Target, ribonuclease VapC: MIADTDFLIDLMKRDTGARQKLRELEAEGIPVKIPAMAVLELYIGVGAEMSDDEEREVREILRPHPFVPMSDEISRIAGRRIGEGDTSKLKKNKGDAAIGATGEVEGEAVLTRNVDDFEAFGFDVETY

Starting nanobody (VHH), numbered sequentially along the chain: EVQLVESGGGLVQAGGSLRLSCVASGISYRMLLMAWYRQPPGNERDWVATIRGTHIEYADSVKGRFTVSRDNAKNTLYLQMNSLEPEDTATYYCWDYLSFIWGQGTLVTVSS

Predicted structure:
Amino acid sequence: MIADTDFLIDLMKRDTGARQKLRELEAEGIPVKIPAMAVLELYIGVGAEMSDDEEREVREILRPHPFVPMSDEISRIAGRRIGEGDTSKLKKNKGDAAIGATGEVEGEAVLTRNVDDFEAFGFDVETY
Amino acid sequence: EVQLVESGGGLVQAGGSLRLSCVASGISYRMLLMAWYRQPPGNERDWVATIRGTHIEYADSVKGRFTVSRDNAKNTLYLQMNSLEPEDTATYYCWDYLSFIWGQGTLVTVSS
């Protein structure tokens, strides 16, 4: 599974649905992988908060999960899907495109509550 | 509701061994995602090891010397510490990822 940024935020907020989903995936041996774009988006929040406590929480949330770097292939897929987008909203949604492209290269669904956004790019999704 | 209690800390000479325990209570889960951290005197808390399902990962500084194990029947996480060095002196904490609960810590002092 590839984590959407909001899934990670929901874990930090102790959201019951996110916690239950993570428990189920870990019990079945299905890793939740962190795309580089989700790290970037979380660190926008760390920069805006200007707090050592926020960064510590982000580090703790990320640490147990495998990381997927932003590759040339991921970048090309994301850029193509943005360019193919039918609306100005899709053409501006670089974050979801990069996350979804990470899922495509890894052969895994995106774990998200924003199902319509990822499906509009043509990516596989799993909700929580 | 969730409580974590560490024990097994103490004074040990360099090269020695200690086994830390973390007993969990007030939870109905199977210890699937937990970690050990340590805080050296006057420093920030450092990551030591994580257990994620059957996967265990260690910080480079402890790899090969420390071993994590668990006993789900006793709701207990263990940290076996071998070949201890003075730099391992710290308060050791266990942490539950899903509840965000920390234990109270157990002090390990390694003398030269």

Every structure and every binding outcome described here comes from computational prediction, not measurement.

## Step 1: Y97V and L98D

Probably, Y97V with L98D leaves the binder holding the target less tightly than the starting design does. The swaps shrink an aromatic side chain in CDR3 and put a charge in place of its hydrophobic neighbour. Neither design settles into a reliable pose, so contacts cannot explain the loss. The starting design remains the incumbent.

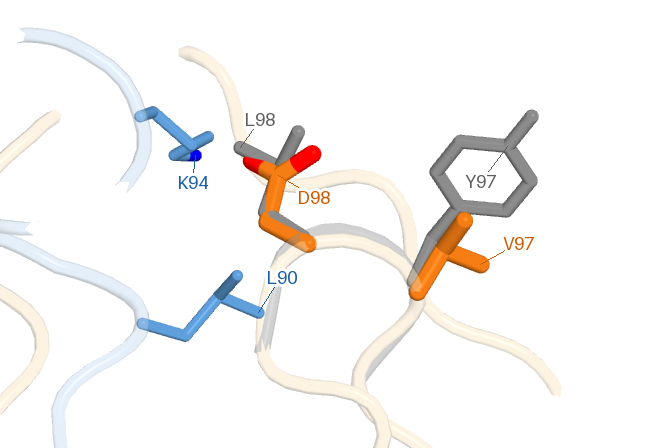
Y97V and L98D near target Leu90 and Lys94, with the old binder laid onto the new pose, old side chains in gray, new ones in orange and target residues in blue. The close-ups each come from a single predicted structure, whose polar contacts are dashed; the text goes by what most predictions agree on, which may be fewer bonds.

## Step 2: Y97F and S99G

For Y97F with S99G, the prediction is a regression from the incumbent. Both CDR3 positions lose a hydroxyl, and glycine also loosens the backbone. The binder's placement is still uncertain, so no particular contact can be blamed, and both swaps are dropped.

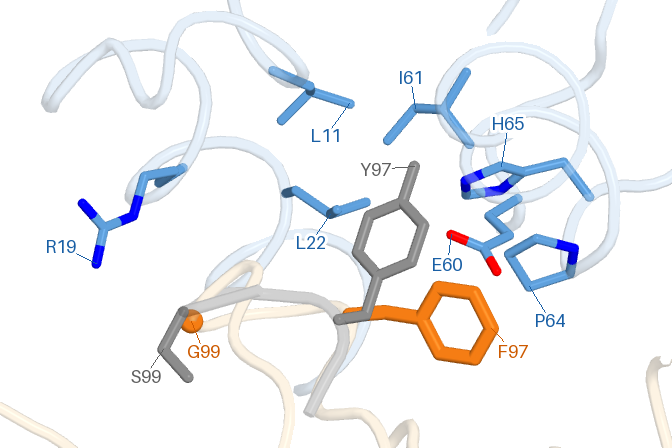
Y97F and S99G, with target Arg19, Leu22, Ile61, Pro64 and His65.

## Step 3: T50M and F100V

For the T50M and F100V variant, computed binding shows a loss relative to the incumbent. A short polar residue in CDR2 becomes long and hydrophobic, while CDR3 gives up a ring. Again there is no dependable pose to interpret, and the starting design stays.

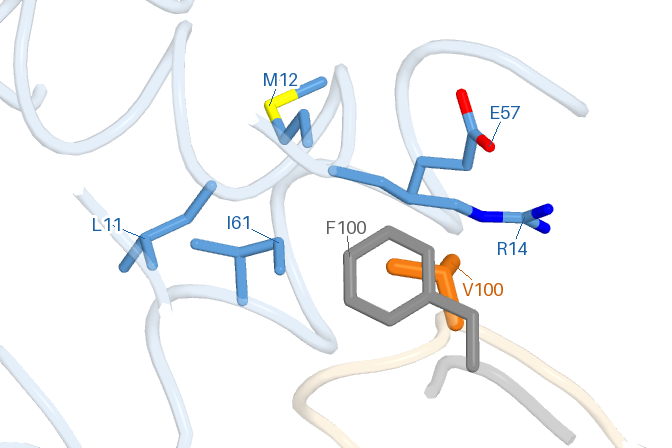
F100V, with target Leu11, Met12, Arg14 and Ile61.

## Step 4: Y29S and L33I

On this prediction, Y29S with L33I would make binding much stronger. A defined pose now appears, in which CDR1's Ile33 rests against the target's helical Glu26 and loop residue Pro64, while Ser29 makes no lasting contact.

Isoleucine branches closer to the backbone than leucine and may fit this spot better. Removing the bulky Tyr29 could also help the loop settle, and the two effects cannot be separated. This variant becomes the incumbent.

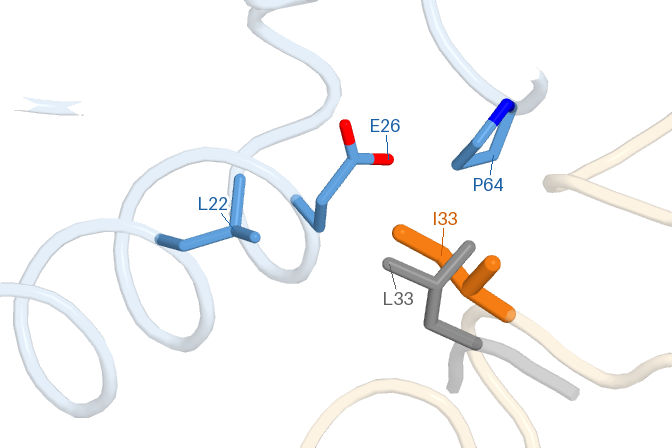
L33I, with target Leu22, Glu26 and Pro64.

## Step 5: R30E and I33R

R30E with I33R probably leaves the binder gripping the target far less tightly. The pose becomes unreliable. The binder's Arg30 has no stable contact to lose, whereas Ile33 lies against target Glu26 and Pro64. Arginine might seem a natural partner for that glutamate, but it may be too long and polar for the space. The charge reversal at position 30 could contribute too, and neither swap is kept.

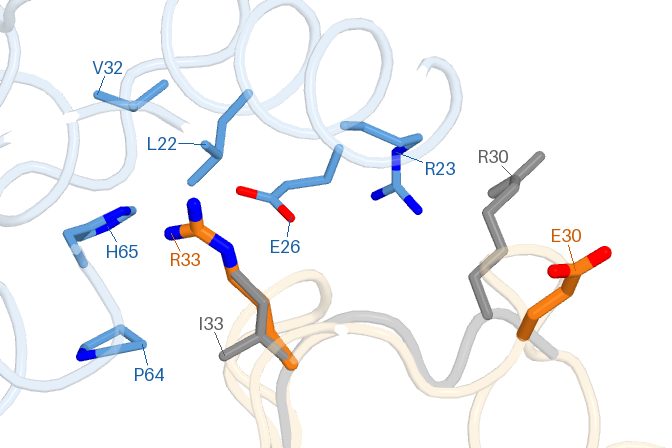
I33R and R30E laid onto the earlier design's pose, with target Leu22, Arg23, Glu26 and Pro64.

## Step 6: R30I and S99A

The computed verdict on R30I with S99A is essentially no change from the incumbent. Binder position 30 stays clear of the target with either side chain. In CDR3, Ser99 has a backbone hydrogen bond to target Arg14, while Ala99 only grazes Arg19. Neither original side chain appears essential, and the incumbent stands.

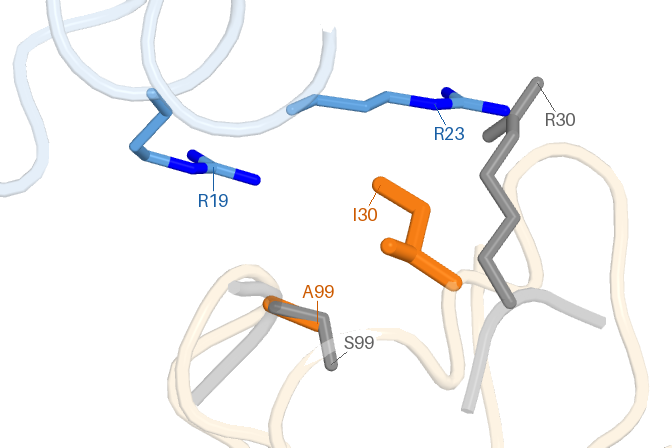
S99A and R30I, with target Arg19 and Arg23.

## Step 7: R30Q and F100Y

With R30Q and F100Y, modelled binding shows a gain over the incumbent. Tyr100 keeps the phenylalanine's packing against target Arg14 and Ile61 and adds a hydrogen bond to Glu60. The binder's Tyr97 also picks up contact with target Leu11.

Tyrosine suits a site where nonpolar surface borders a carboxylate, since it offers both a ring and a hydrogen-bond donor. Gln30 makes no persistent contact, but an indirect contribution cannot be excluded. Both swaps are carried forward.

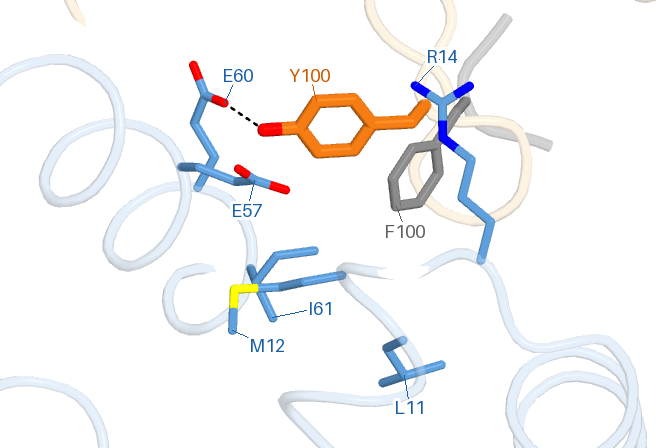
F100Y, with target Leu11, Arg14, Glu60 and Ile61.

## Step 8: R52N and Y97D

By this prediction, R52N with Y97D would make binding far weaker. In the incumbent, CDR2's Arg52 forms a salt bridge with target Glu26, packs against it and Pro66, and hydrogen bonds to the backbone of Pro64. CDR3's Tyr97 nestles among target Leu11, Leu22, Ile61, Pro64 and His65, hydrogen bonding to His65 and the Ile61 backbone.

The variant has no trustworthy pose. Asparagine lacks arginine's reach and charge, and aspartate would put a charge in largely hydrophobic surroundings. Either could be damaging, and both are rejected.

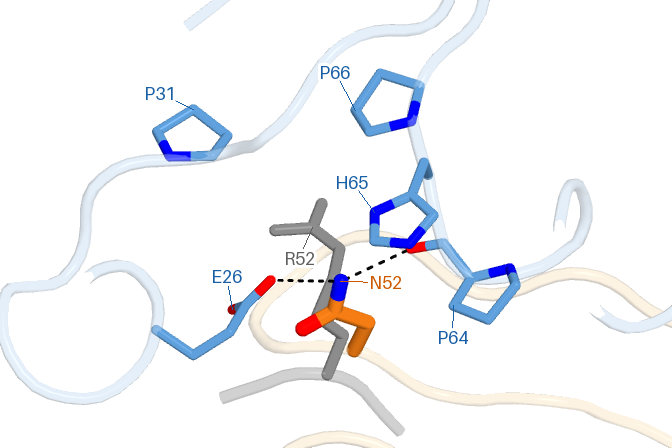
R52N, with target Glu26, Pro64, His65 and Pro66.

## Step 9: R52L and Y97F

In all likelihood, R52L with Y97F leaves the binder attached much less tightly, and the predicted pose is again lost. Leucine cannot reproduce Arg52's salt bridge to target Glu26, and phenylalanine keeps Tyr97's ring without its hydrogen-bonding hydroxyl. Hydrophobic bulk at both positions thus seems insufficient, although the pair does not show which polar group matters more. The incumbent is retained.

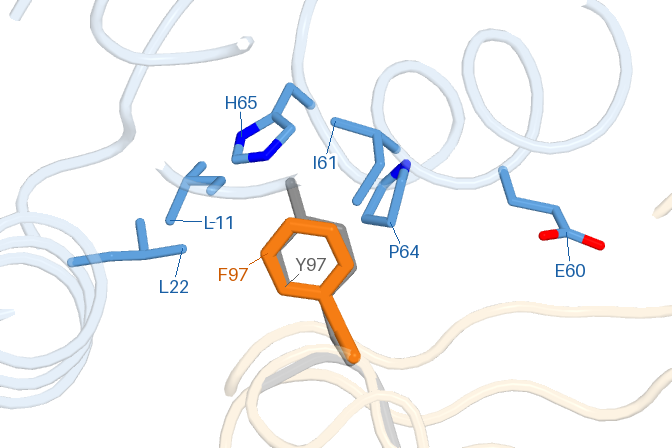
Y97F laid onto the earlier design's pose, with target Leu22, Ile61, Pro64 and His65.

## Step 10: L32V and R52H

For L32V with R52H, the forecast is a large regression from the incumbent. His52 still hydrogen bonds to target Glu26 and the Pro64 backbone, but the salt bridge and the packing on Glu26 and Pro66 are gone. In CDR1, Leu32 lies against target Arg23 and Glu26, whereas the shorter Val32 only brushes Glu26.

The binder's Thr50 also loses target Pro64, and Tyr97 loses Leu11. New hydrogen bonds from framework Tyr37 to target Glu60 and Arg63 apparently cannot compensate for the lost charge pairing and packing. The swaps are discarded.

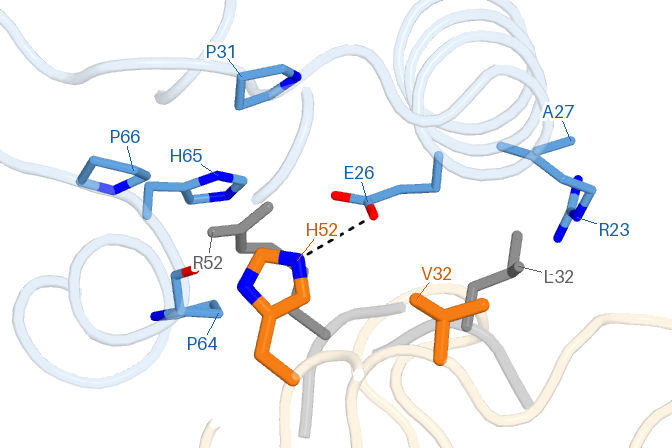
R52H and L32V, with target Arg23, Glu26, Pro64 and Pro66.

## Step 11: L32T and Y100F

Predicted binding of the L32T and Y100F variant is roughly at parity with the incumbent. Thr32 keeps contact with target Glu26 but not Arg23. Phe100 gives up the hydrogen bond to Glu60 while packing on Met12, Arg14 and Ile61, and the binder's Tyr97 leaves target Leu11.

Unless the swaps offset each other, the hydroxyl at position 100 is dispensable, which cautions against crediting it alone for step 7. Position 32 tolerates a smaller residue here, pointing to R52H as the likelier problem in step 10. The incumbent is unchanged.

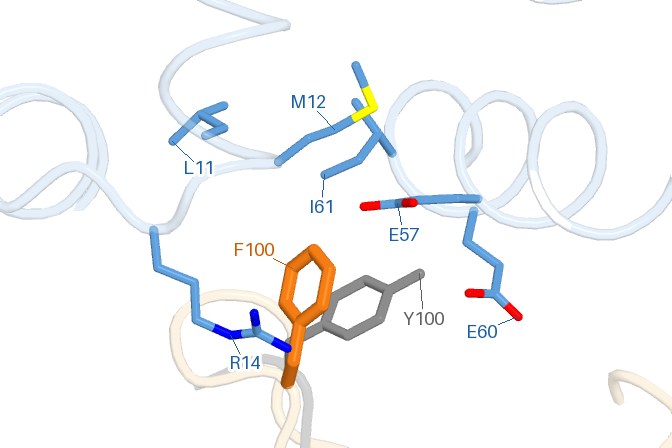
Y100F, with target Met12, Arg14, Glu60 and Ile61.

## Step 12: L32A and I33N

According to the model, L32A with I33N would make binding much weaker. No reliable pose remains. The incumbent's Leu32 and Ile33 together cover target Arg23, Glu26 and Pro64, and even charged residues offer methylene groups for such packing. Alanine removes much of that cover and asparagine makes the rest polar, which plausibly undoes the CDR1 contact. Neither is adopted.

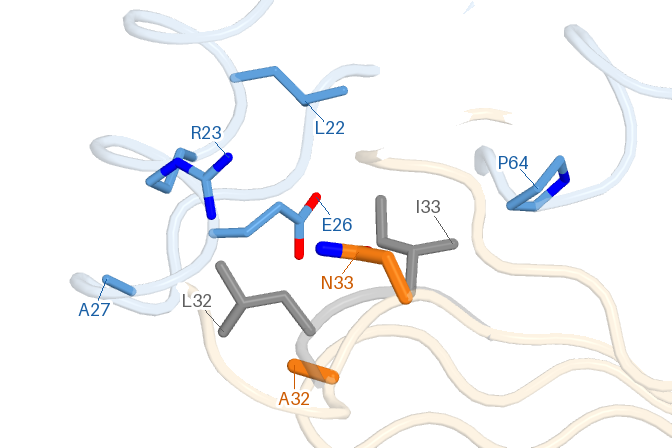
I33N and L32A laid onto the earlier design's pose, with target Arg23, Glu26, Ala27 and Pro64.

## Step 13: I33L and Y97P

Most likely, I33L with Y97P leaves the binder holding on far less tightly, without a well-defined pose. Proline removes the ring and hydroxyl that Tyr97 presents to the target around Ile61 and His65, and it constrains the CDR3 backbone. That could explain the result by itself, so this step cannot establish whether restoring Leu33 beside target Glu26 and Pro64 is harmful. The incumbent keeps its place.

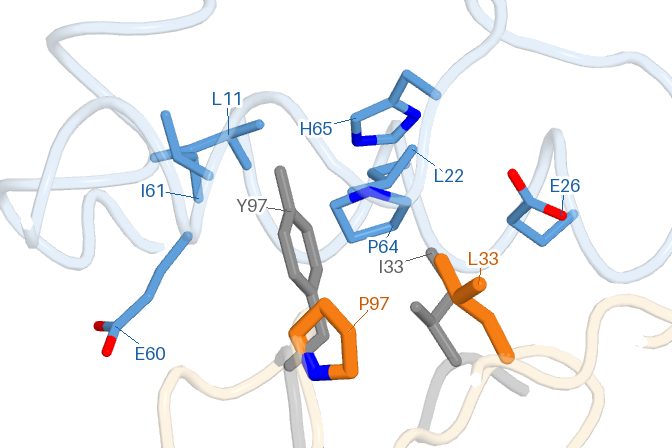
Y97P and I33L, with target Leu22, Glu26, Ile61, Pro64 and His65.

## Step 14: Y97A and Y100K

Y97A with Y100K registers in the prediction as a steep regression from the incumbent. The binder's placement becomes uncertain once both CDR3 rings are gone. Alanine cannot fill Tyr97's space among target Leu22, Ile61 and Pro64. Lysine replaces a ring lying on target Arg14 and Ile61 with a positive charge that the arginine may repel. Both swaps are set aside.

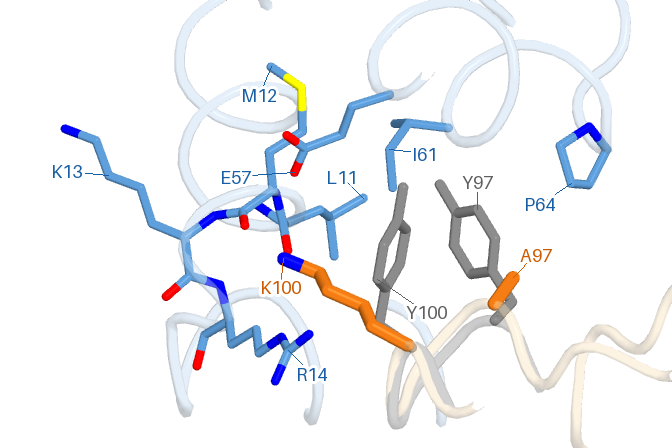
Y100K and Y97A laid onto the earlier design's pose, with target Leu11, Arg14, Ile61 and Pro64.

## Step 15: T50F and W95K

For the T50F and W95K variant, expected binding shows a heavy loss relative to the incumbent. CDR2's Phe50 extends the threonine's contact with target Pro64 to Arg63. CDR3's Lys95 forms a salt bridge with target Glu60, where tryptophan had packed, and Tyr97 loses target Leu11.

These contacts do not account for so large a drop. Phenylalanine may crowd the interface, or Trp95 may support the binder's own loop structure. Neither swap goes forward.

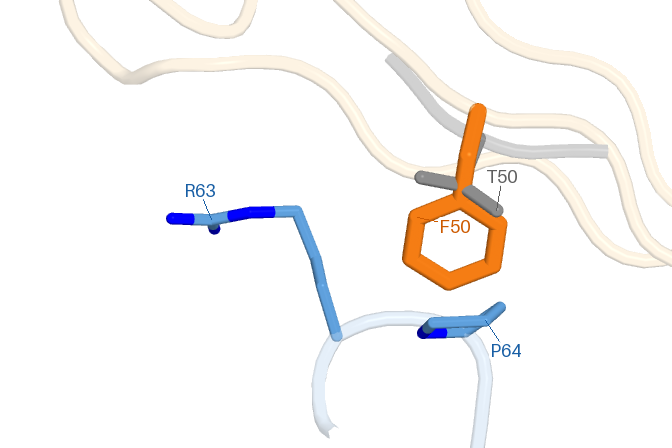
T50F, with target Arg63 and Pro64.

## Step 16: E57L and S99D

On this prediction, E57L with S99D would make binding stronger. In CDR3, Ser99 only skims target Arg14 and Arg19, whereas Asp99 forms salt bridges with Arg19 and Arg23. These arginines lie a helical turn apart, well placed to share a carboxylate. In CDR2, the binder's Glu57 hardly reaches target Arg63, while Leu57 packs against it.

Binder Arg52 gains packing on target Pro64, although Trp95 loses Glu60 and Tyr97 loses its packing on Leu11 and His65. Both swaps plausibly help, but neither is tested alone. The variant becomes the incumbent.

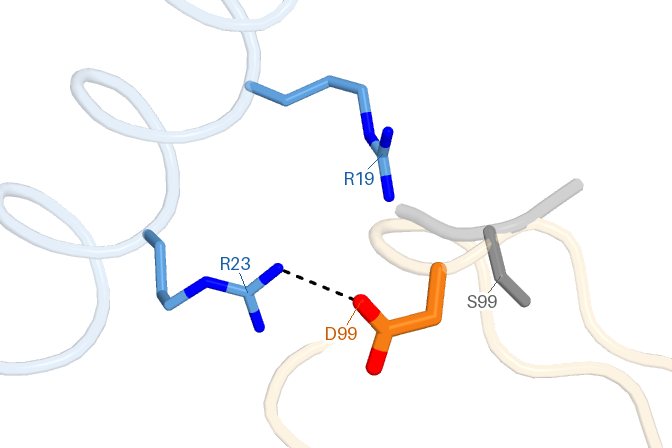
S99D, with target Arg19 and Arg23.

## Step 17: L98E and Y100H

Probably, L98E with Y100H leaves the binder bound much less tightly, and the pose is no longer dependable. CDR3's Leu98 packs on target Leu22 and Arg23 and makes a backbone hydrogen bond to Arg19. Despite those arginines, glutamate may be a poor fit against Leu22 and next to the binder's own Asp99. Histidine also offers target Arg14 a smaller, more polar ring than Tyr100 does. The incumbent stays.

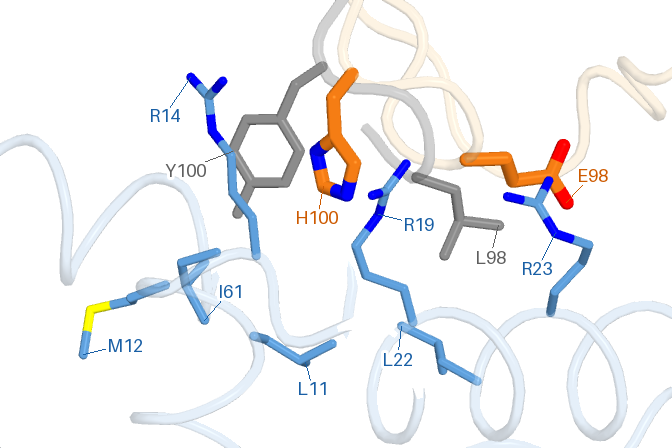
L98E and Y100H laid onto the earlier design's pose, with target Arg14, Arg19, Leu22 and Arg23.

## What the predictions favor

The best design is that of step 16, carrying Y29S, R30Q, L33I, E57L, S99D and F100Y. It has a confidently modelled interface and is predicted to bind far better than the starting nanobody.

Final sequence: EVQLVESGGGLVQAGGSLRLSCVASGISSQMLIMAWYRQPPGNERDWVATIRGTHILYADSVKGRFTVSRDNAKNTLYLQMNSLEPEDTATYYCWDYLDYIWGQGTLVTVSS

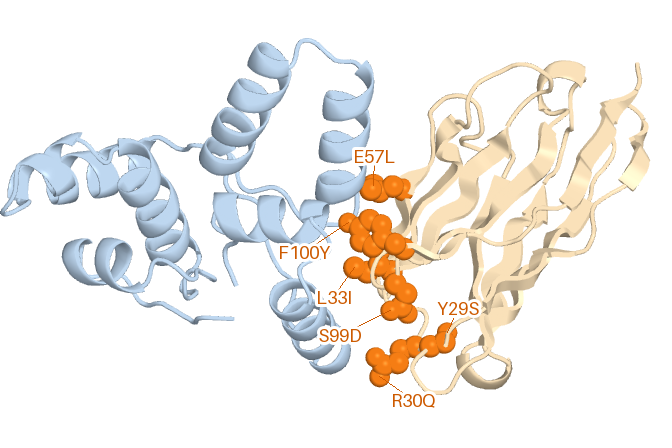
The whole final complex, with the target in pale blue, the binder in pale orange and side chains that differ from the start as orange spheres.

The predictions favor a binder that combines hydrophobic packing with well-placed charges, though paired swaps make each assignment an inference. At the centre, Tyr97 fits among target Leu22, Ile61 and Pro64 and hydrogen bonds to His65 and the Ile61 backbone. Arg52 supplies a long, positive side chain for target Glu26 and the Pro64 backbone. Every variant replacing either residue fares worse. Asp99 adds a negative charge facing target Arg19 and Arg23.

Around these, the models favor aliphatic side chains: Ile33 against target Glu26 and Pro64, Leu98 against Leu22 and Arg23, and Leu57 against Arg63. Leu32 covers target Arg23, Glu26 and Ala27, though threonine appears tolerable there. Position 100 suits tyrosine or phenylalanine against target Arg14, and position 50 a small threonine against Pro64. The framework contributes too, with Tyr37 on target Glu60, Trp47 on Arg63 and Glu44 paired with Arg56.

The predictions argue against polar or charged replacements at binder positions 33 and 98, losing the CDR3 tyrosine at 97, shortening Arg52, and combining a bulky residue at 50 with loss of Trp95. A nearby opposite charge is not reason enough to give up a hydrophobic side chain that already packs well.